Fitting a nanobody to ribosomal protein uL22

How can a binder cover exposed hydrophobic side chains while accommodating the carboxylates among them? That is the problem posed by this largely helical site on large ribosomal subunit protein uL22. Nothing here is measured: all structures and binding effects are computational predictions.

Target sequence: METKAKLKYARISPRKVRRVTDVIKGKKAGDAMINLEFLPHRGSKIVAKILKSAMANAEQKKVADPESMKVSGVFVDQGPTMKRMKPRAMGRADTIRKRSSHITVILEE

Starting nanobody: QVQLVESGGGVVQTGDSLMLSCTVSGHLSSAYYMGWFRQTPRKQREFVAAIGVFLGRTIYGNSVKGRFTVSRDNAKNMVYLRMNSLKPEDTAVYFCAVGSRVTDRGLRPEDVLYWGQGTQVTVSS

This is the structural model for those sequences.
Amino acid sequence: METKAKLKYARISPRKVRRVTDVIKGKKAGDAMINLEFLPHRGSKIVAKILKSAMANAEQKKVADPESMKVSGVFVDQGPTMKRMKPRAMGRADTIRKRSSHITVILEE
Amino acid sequence: QVQLVESGGGVVQTGDSLMLSCTVSGHLSSAYYMGWFRQTPRKQREFVAAIGVFLGRTIYGNSVKGRFTVSRDNAKNMVYLRMNSLKPEDTAVYFCAVGSRVTDRGLRPEDVLYWGQGTQVTVSS
């Protein structure tokens, strides 16, 4: 039994999301959720939401204990990059790139 | 150090309602379910209710289904048991419990990681 959840257009760079992939890949979903709770990264909250969705999908498919499923895959793809202008002091303006990610979490029994 | 502290026990009459609460403190690992057991002096500890920490799935023992409600406050790390339509046979020591896994029949005692001290609930005729 395999279930997954995907979030497109997450407002975080792929590099920042990948920081959390080693923490959760291969772990039980419940342990991964606990570990994400204690990580001081913005990506941890985003990945936790996706993992929770994958667990809920497993529950809908009648898996009795989604928390015991293994995180068999976490995939991070680059999404669109937006440019924004941010005014700076002394008449200067900076171009700011807002990167995005497409994130997939896969659970297996 | 992990601590489970129950409150809300007491003496009530048949038909009354009572709410138990349990504060869970400390760092927990593999703690996916929170819930309640109860025990009378001459019987084995009976599963009452549990709630999943992440998905909020609730499971009830057959003897309390429809009368009791388990709930959780994530921000305060507390679990509650609302007991309605209390009967004398509900008289027991109620234990807060935190466990690692669940079946369709509930949380098993062998999967409980931490137990509370217990709080007495007595239902008079």

Numbering runs sequentially along each chain, following no antibody scheme. Each candidate makes substitutions in the working design, the best nanobody so far.

1. Problem: Binder Tyr32, in CDR1, lies against target Gly30, Asp31, Ile34 and Glu67 and hydrogen-bonds to Asp31. Is Tyr32→His affinity-enhancing, affinity-reducing or affinity-neutral? Solution: Affinity-neutral, by prediction, and tyrosine stays. Histidine keeps the hydrogen bonds but packs only against target Gly30 and Glu67, while binder Phe54 leaves target Met55. Preserving the bonds may make the smaller ring tolerable.

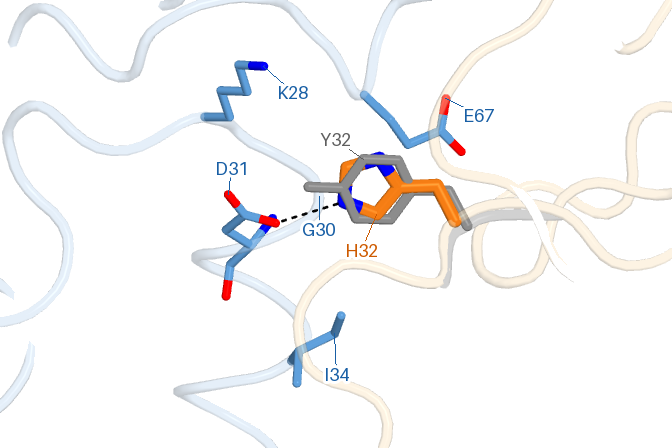
Tyr32→His, with the old side chain gray, the new one orange, and target residues including Asp31, Ile34 and Glu67 blue. In every panel, a dashed line is a polar contact in that particular model; some don't hold up in repeat predictions, and the text doesn't count them.

2. Problem: Binder Tyr32 bonds to target Asp31, while binder Arg57, in CDR2, meets target Glu59 and bonds to the Ala64 backbone. How does Tyr32→Arg/Arg57→Lys bind compared with the working design? Solution: It is predicted to bind more weakly. No reliable pose emerges, so either the lost ring or lysine's shorter reach could be responsible.

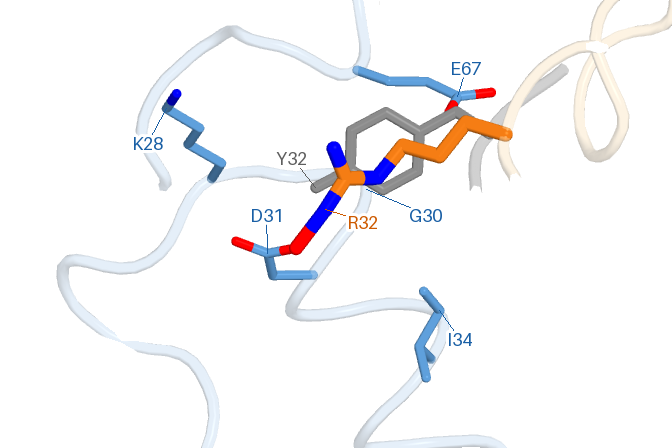
Tyr32→Arg beside target Asp31, Ile34 and Glu67.

3. Problem: Binder Leu28 only grazes target Ile34. After Leu28→Pro, how well does the nanobody bind? Solution: About as well as before, by prediction, so leucine stays. Proline makes the same glancing contact, suggesting that this loop tolerates its constrained backbone.

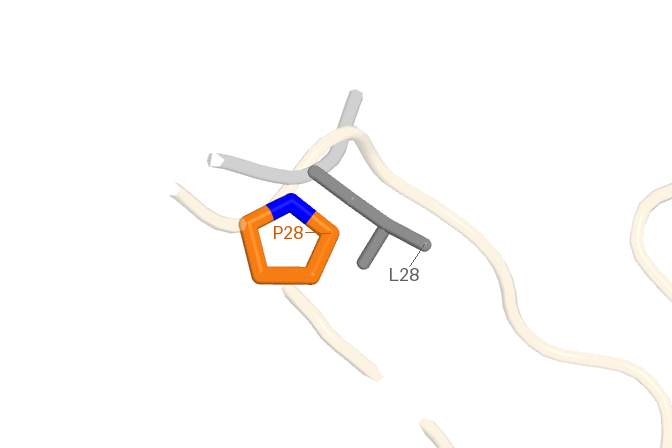
Leu28→Pro, with no target residue near enough to draw.

4. Problem: Binder Tyr33 hydrogen-bonds to target Asp65 and Glu67, and binder Phe54 rests against target Gly30, Met33, Met55 and Glu67. Does Tyr33→Phe/Phe54→Met weaken binding? Solution: Yes, it is predicted to. The complex cannot be modelled confidently. Removing a hydroxyl donor or a flat packing surface could each be costly.

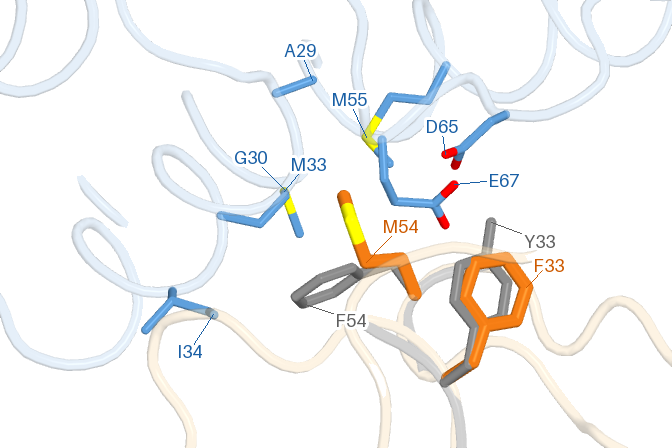
Tyr33→Phe/Phe54→Met laid onto the earlier pose, near target Met33, Met55, Asp65 and Glu67.

5. Problem: Binder Ser29 lightly brushes target Ile34. Categorise the effect of Ser29→Leu on affinity. Solution: It is computed to be affinity-enhancing and joins the working design. Leucine reaches target Asp31, Ile34 and Asn35, all lightly. Extra nonpolar surface near Ile34 may help, though such faint contacts explain little.

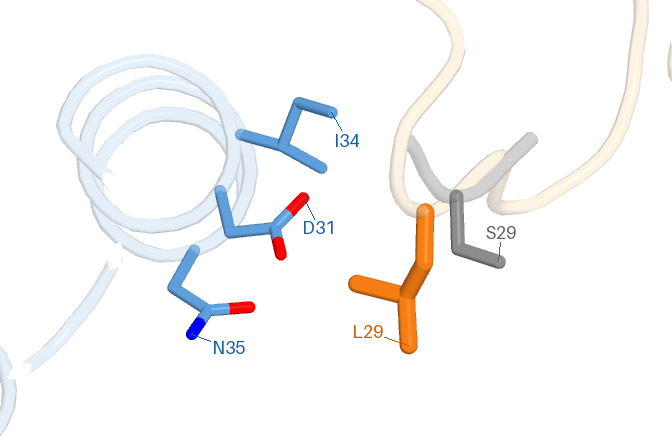
Ser29→Leu beside target Asp31, Ile34 and Asn35.

6. Problem: Binder Leu29 skims that patch, while binder Phe54 sits among target Gly30, Met33, Ile34, Met55 and Glu67. Describe how Leu29→Ile/Phe54→Tyr binds relative to the working design. Solution: It is expected to bind far more weakly. Its placement is uncertain. A hydroxyl may be unwelcome among the methionines, or isoleucine's branching may disturb CDR1.

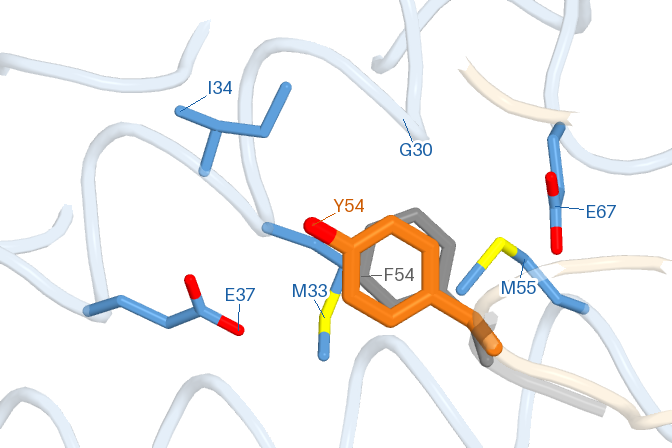
Phe54→Tyr near target Met33, Ile34 and Met55.

7. Problem: Binder Leu28 grazes target Ile34, and binder Ser30 bonds to target Asp31 through both backbone and side chain. After Leu28→Pro/Ser30→Gly, how well does the nanobody bind? Solution: Far better than before, by prediction, and both substitutions are carried forward. Glycine keeps the backbone bond. Binder His27 gains packing against target Ile34 and a hydrogen bond to Glu37, and binder Leu29 settles onto target Asp31, although binder Phe54 leaves target Glu67. Rigid proline and flexible glycine plausibly reshape CDR1 to present their neighbours better.

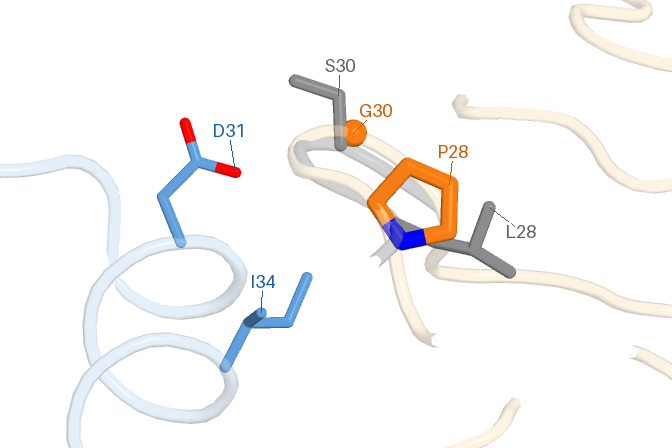
Leu28→Pro/Ser30→Gly near target Asp31 and Ile34.

8. Problem: Binder Leu29 now presses against target Asp31 and Ile34, while Gly99 in CDR3 has no stable target contact. Does Leu29→Phe/Gly99→Ser weaken binding? Solution: Yes, according to the prediction. Phenylalanine adds target Asn35 and serine stays unengaged. Binder Tyr33 and Phe54 gain contacts, but binder Tyr32 loses target Ile34, which may matter more.

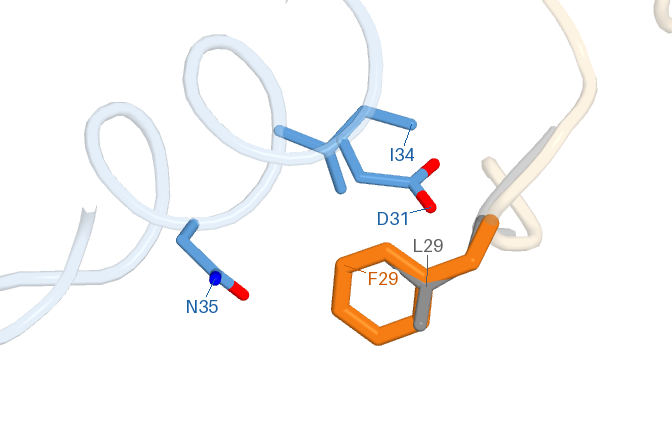
Leu29→Phe beside target Asp31, Ile34 and Asn35.

9. Problem: Binder Phe54 nestles among target Gly30, Met33, Ile34 and Met55, its backbone bonding to Lys52. Categorise the effect of Phe54→Leu. Solution: It is predicted to be strongly affinity-reducing. No dependable pose is found, but this lone substitution suggests that hydrophobicity is insufficient without the ring's size and shape.

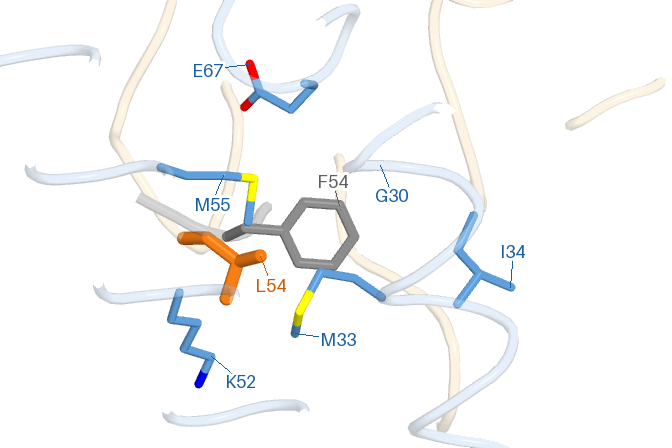
Phe54→Leu near target Met33, Ile34, Lys52 and Met55.

10. Problem: Binder Leu29 contacts target Asp31 and Ile34, and binder Tyr33 both touches and hydrogen-bonds to target Glu67. How does Leu29→Phe/Tyr33→Leu compare with the working design? Solution: Modelled binding is far weaker. The geometry is unresolved, but leucine cannot replace tyrosine's bond to the carboxylate, which may contribute.

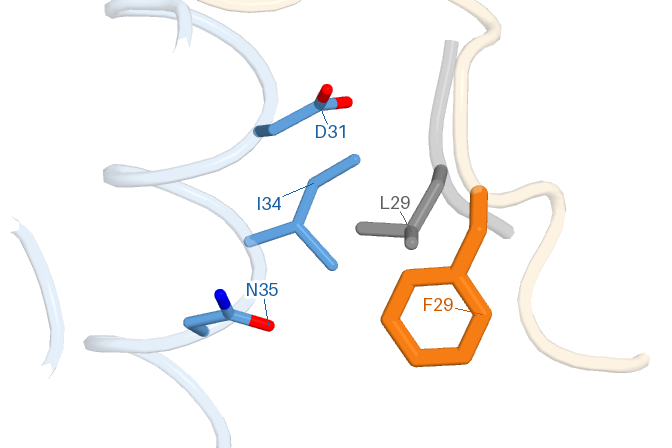
Leu29→Phe with target Asp31, Ile34 and Asn35.

11. Problem: Binder Leu29 still lies against target Asp31 and Ile34. After Leu29→Phe alone, how well does the nanobody bind? Solution: Less well than before, by prediction. Again the ring reaches target Asn35 while binder Tyr32 loses target Ile34, suggesting crowding. This could account for candidate 8, and implies that Tyr33→Leu deepens the loss in candidate 10.

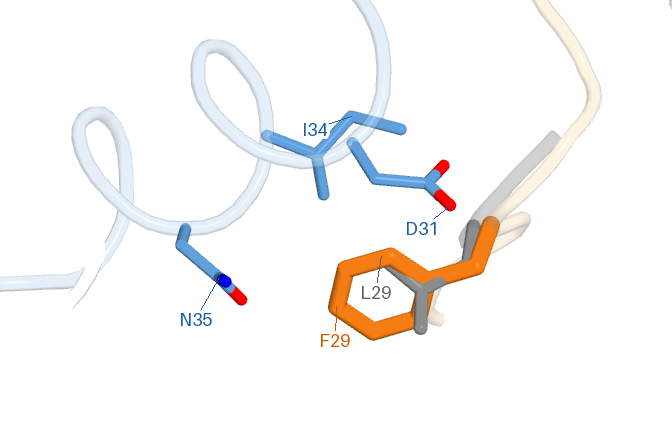
Leu29→Phe near target Asp31, Ile34 and Asn35.

12. Problem: Binder Tyr32 and Tyr33 pack against and bond to target Asp31 and Glu67, respectively. Does Tyr32→Val/Tyr33→Ala weaken binding? Solution: Yes, predicted binding falls sharply. No trustworthy pose results, plausibly because both rings and both hydroxyls disappear together.

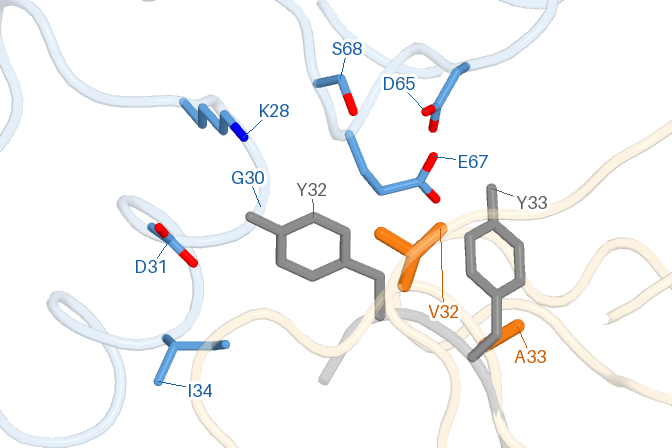
Tyr32→Val/Tyr33→Ala laid onto the earlier pose, near target Asp31, Ile34, Asp65 and Glu67.

13. Problem: Binder Pro28 scarcely reaches target Ile34. Categorise the effect of Pro28→Leu. Solution: It is computed to be strongly affinity-reducing. Leucine makes the same faint contact, but binder His27 loses its bond to target Glu37. Proline probably acts through loop shape. Since it is neutral in candidate 3, its value seems to depend on binder Leu29, Gly30 or both.

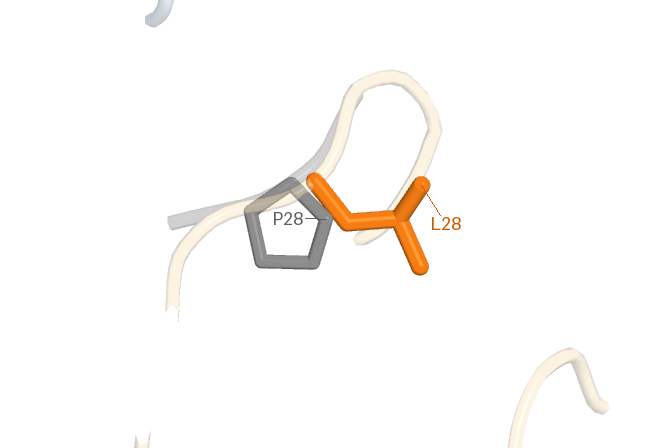
Pro28→Leu, with no target residue close enough to show.

14. Problem: Binder Leu29 rests on target Asp31 and Ile34, and the backbone of binder Gly30 bonds to that aspartate. Describe how Leu29→Ile/Gly30→Asp binds relative to the working design. Solution: It is expected to bind far more weakly. The backbone bond survives, but the new carboxylate sits near target Asp31, which isoleucine only brushes. Binder His27 and Tyr32 lose target Ile34, and the bond to target Glu37 disappears. Charge repulsion and poorer packing may both contribute.

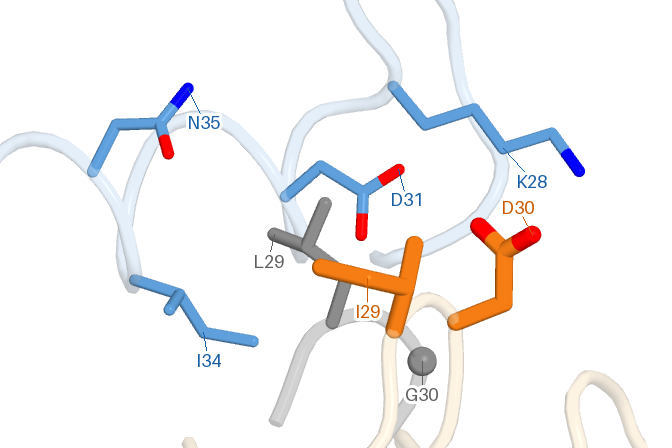
Leu29→Ile/Gly30→Asp near target Lys28, Asp31, Ile34 and Asn35.

15. Problem: Binder His27 lies against target Ile34 and Phe38 and bonds to Glu37. After His27→Ala, how well does the nanobody bind? Solution: Far less well, by prediction. Alanine retains only target Phe38, suggesting that histidine's combination of ring packing and polar bonding matters.

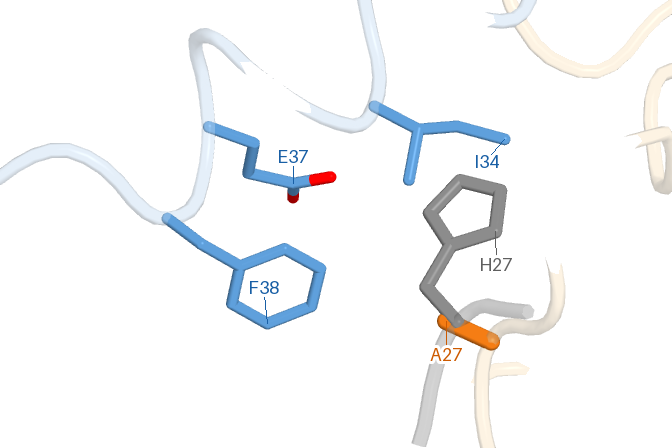
His27→Ala beside target Ile34, Glu37 and Phe38.

16. Problem: Binder Pro28 skims target Ile34, and binder Gly30 makes a backbone bond to target Asp31. Does Pro28→Ile/Gly30→Ser weaken binding? Solution: Yes, it is predicted to. Both contacts persist, yet binder His27 again loses its bond to target Glu37, consistent with an altered loop shape.

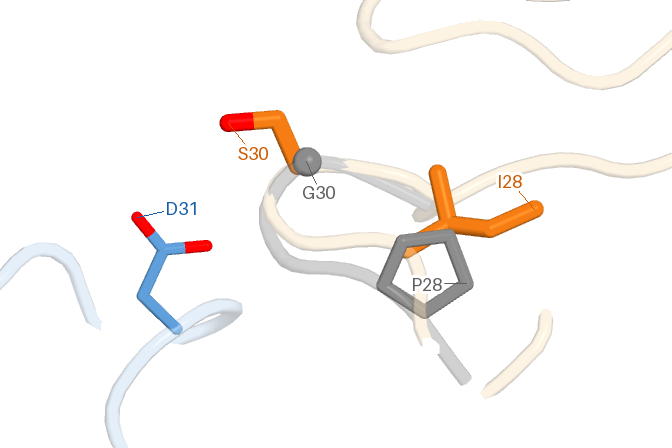
Pro28→Ile/Gly30→Ser near target Asp31.

17. Problem: Binder Tyr32 bonds to target Asp31, and binder Phe54 covers target Gly30, Met33, Ile34 and Met55. Categorise the effect of Tyr32→Phe/Phe54→Arg. Solution: It is predicted to be strongly affinity-reducing. Arginine forms salt bridges with target Glu37 and Glu67 but packs only against Met33. Phenylalanine loses target Asp31, and binder His27 loses its contacts. The new ion pairs apparently cannot repay these combined losses.

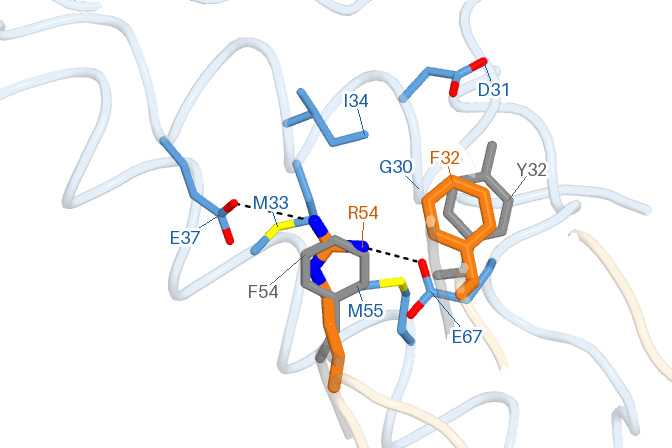
Tyr32→Phe/Phe54→Arg near target Asp31, Met33, Glu37 and Glu67.

18. Problem: Binder Tyr33 bonds to target Glu67, and binder Phe54 occupies the patch around target Met33 and Met55. How does Tyr33→Val/Phe54→Trp compare with the working design? Solution: Computed binding is far weaker. With no convincing pose, an oversized indole and a missing hydroxyl both remain possible causes.

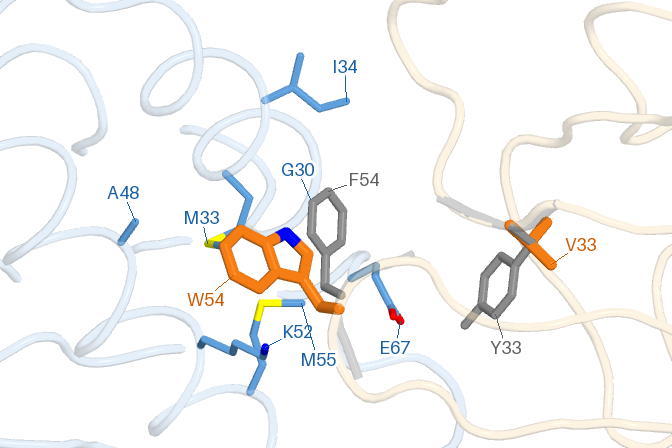
Tyr33→Val/Phe54→Trp laid onto the earlier pose, near target Met33, Met55 and Glu67.

19. Problem: Binder His27 engages target Ile34, Glu37 and Phe38, while Arg101 in CDR3 grazes target Asp65. After His27→Trp/Arg101→Tyr, how well does the nanobody bind? Solution: Far less well than before, by prediction. Tryptophan keeps the packing but lacks the bond to target Glu37. Binder Tyr101 still grazes target Asp65, and binder Tyr33 stops packing against target Glu67. The lost bond may be responsible, as may removing a positive charge near an acidic surface.

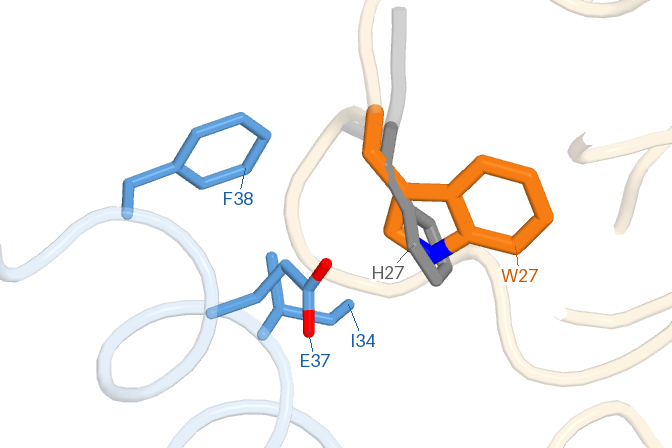
His27→Trp beside target Ile34, Glu37 and Phe38.

The best design overall is candidate 7, carrying Leu28→Pro/Ser29→Leu/Ser30→Gly. It is predicted to bind far better than the start, with moderate confidence in its modelled interface.

Final sequence: QVQLVESGGGVVQTGDSLMLSCTVSGHPLGAYYMGWFRQTPRKQREFVAAIGVFLGRTIYGNSVKGRFTVSRDNAKNMVYLRMNSLKPEDTAVYFCAVGSRVTDRGLRPEDVLYWGQGTQVTVSS

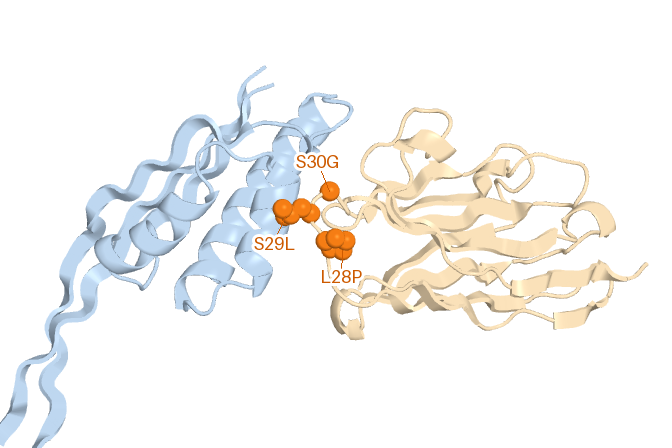
The final complex, with the target pale blue, the binder pale orange and side chains that differ from the start as orange spheres.

For this target, the predictions favor CDR1 rings that both pack and hydrogen-bond to carboxylates: binder His27 with target Glu37, binder Tyr32 (or histidine, in the starting design) with target Asp31, and binder Tyr33 with target Glu67. They also favor binder Leu29 against target Asp31 and Ile34, flanked by proline and glycine, which probably shape the loop.

In CDR2, they favor phenylalanine at position 54, over the target's methionines. Binder Leu55 covers target Met55, Ala56, Glu59 and Pro66, and binder Arg57 bonds to the target's Ala64 backbone, although neither position's preference is isolated. The predictions argue against leucine at binder position 54, phenylalanine at 29 and alanine at 27. Less certainly, because the evidence comes from paired substitutions, they disfavor other replacements for Phe54, an acid at binder position 30, and stripping the hydrogen-bond donors from 32 and 33.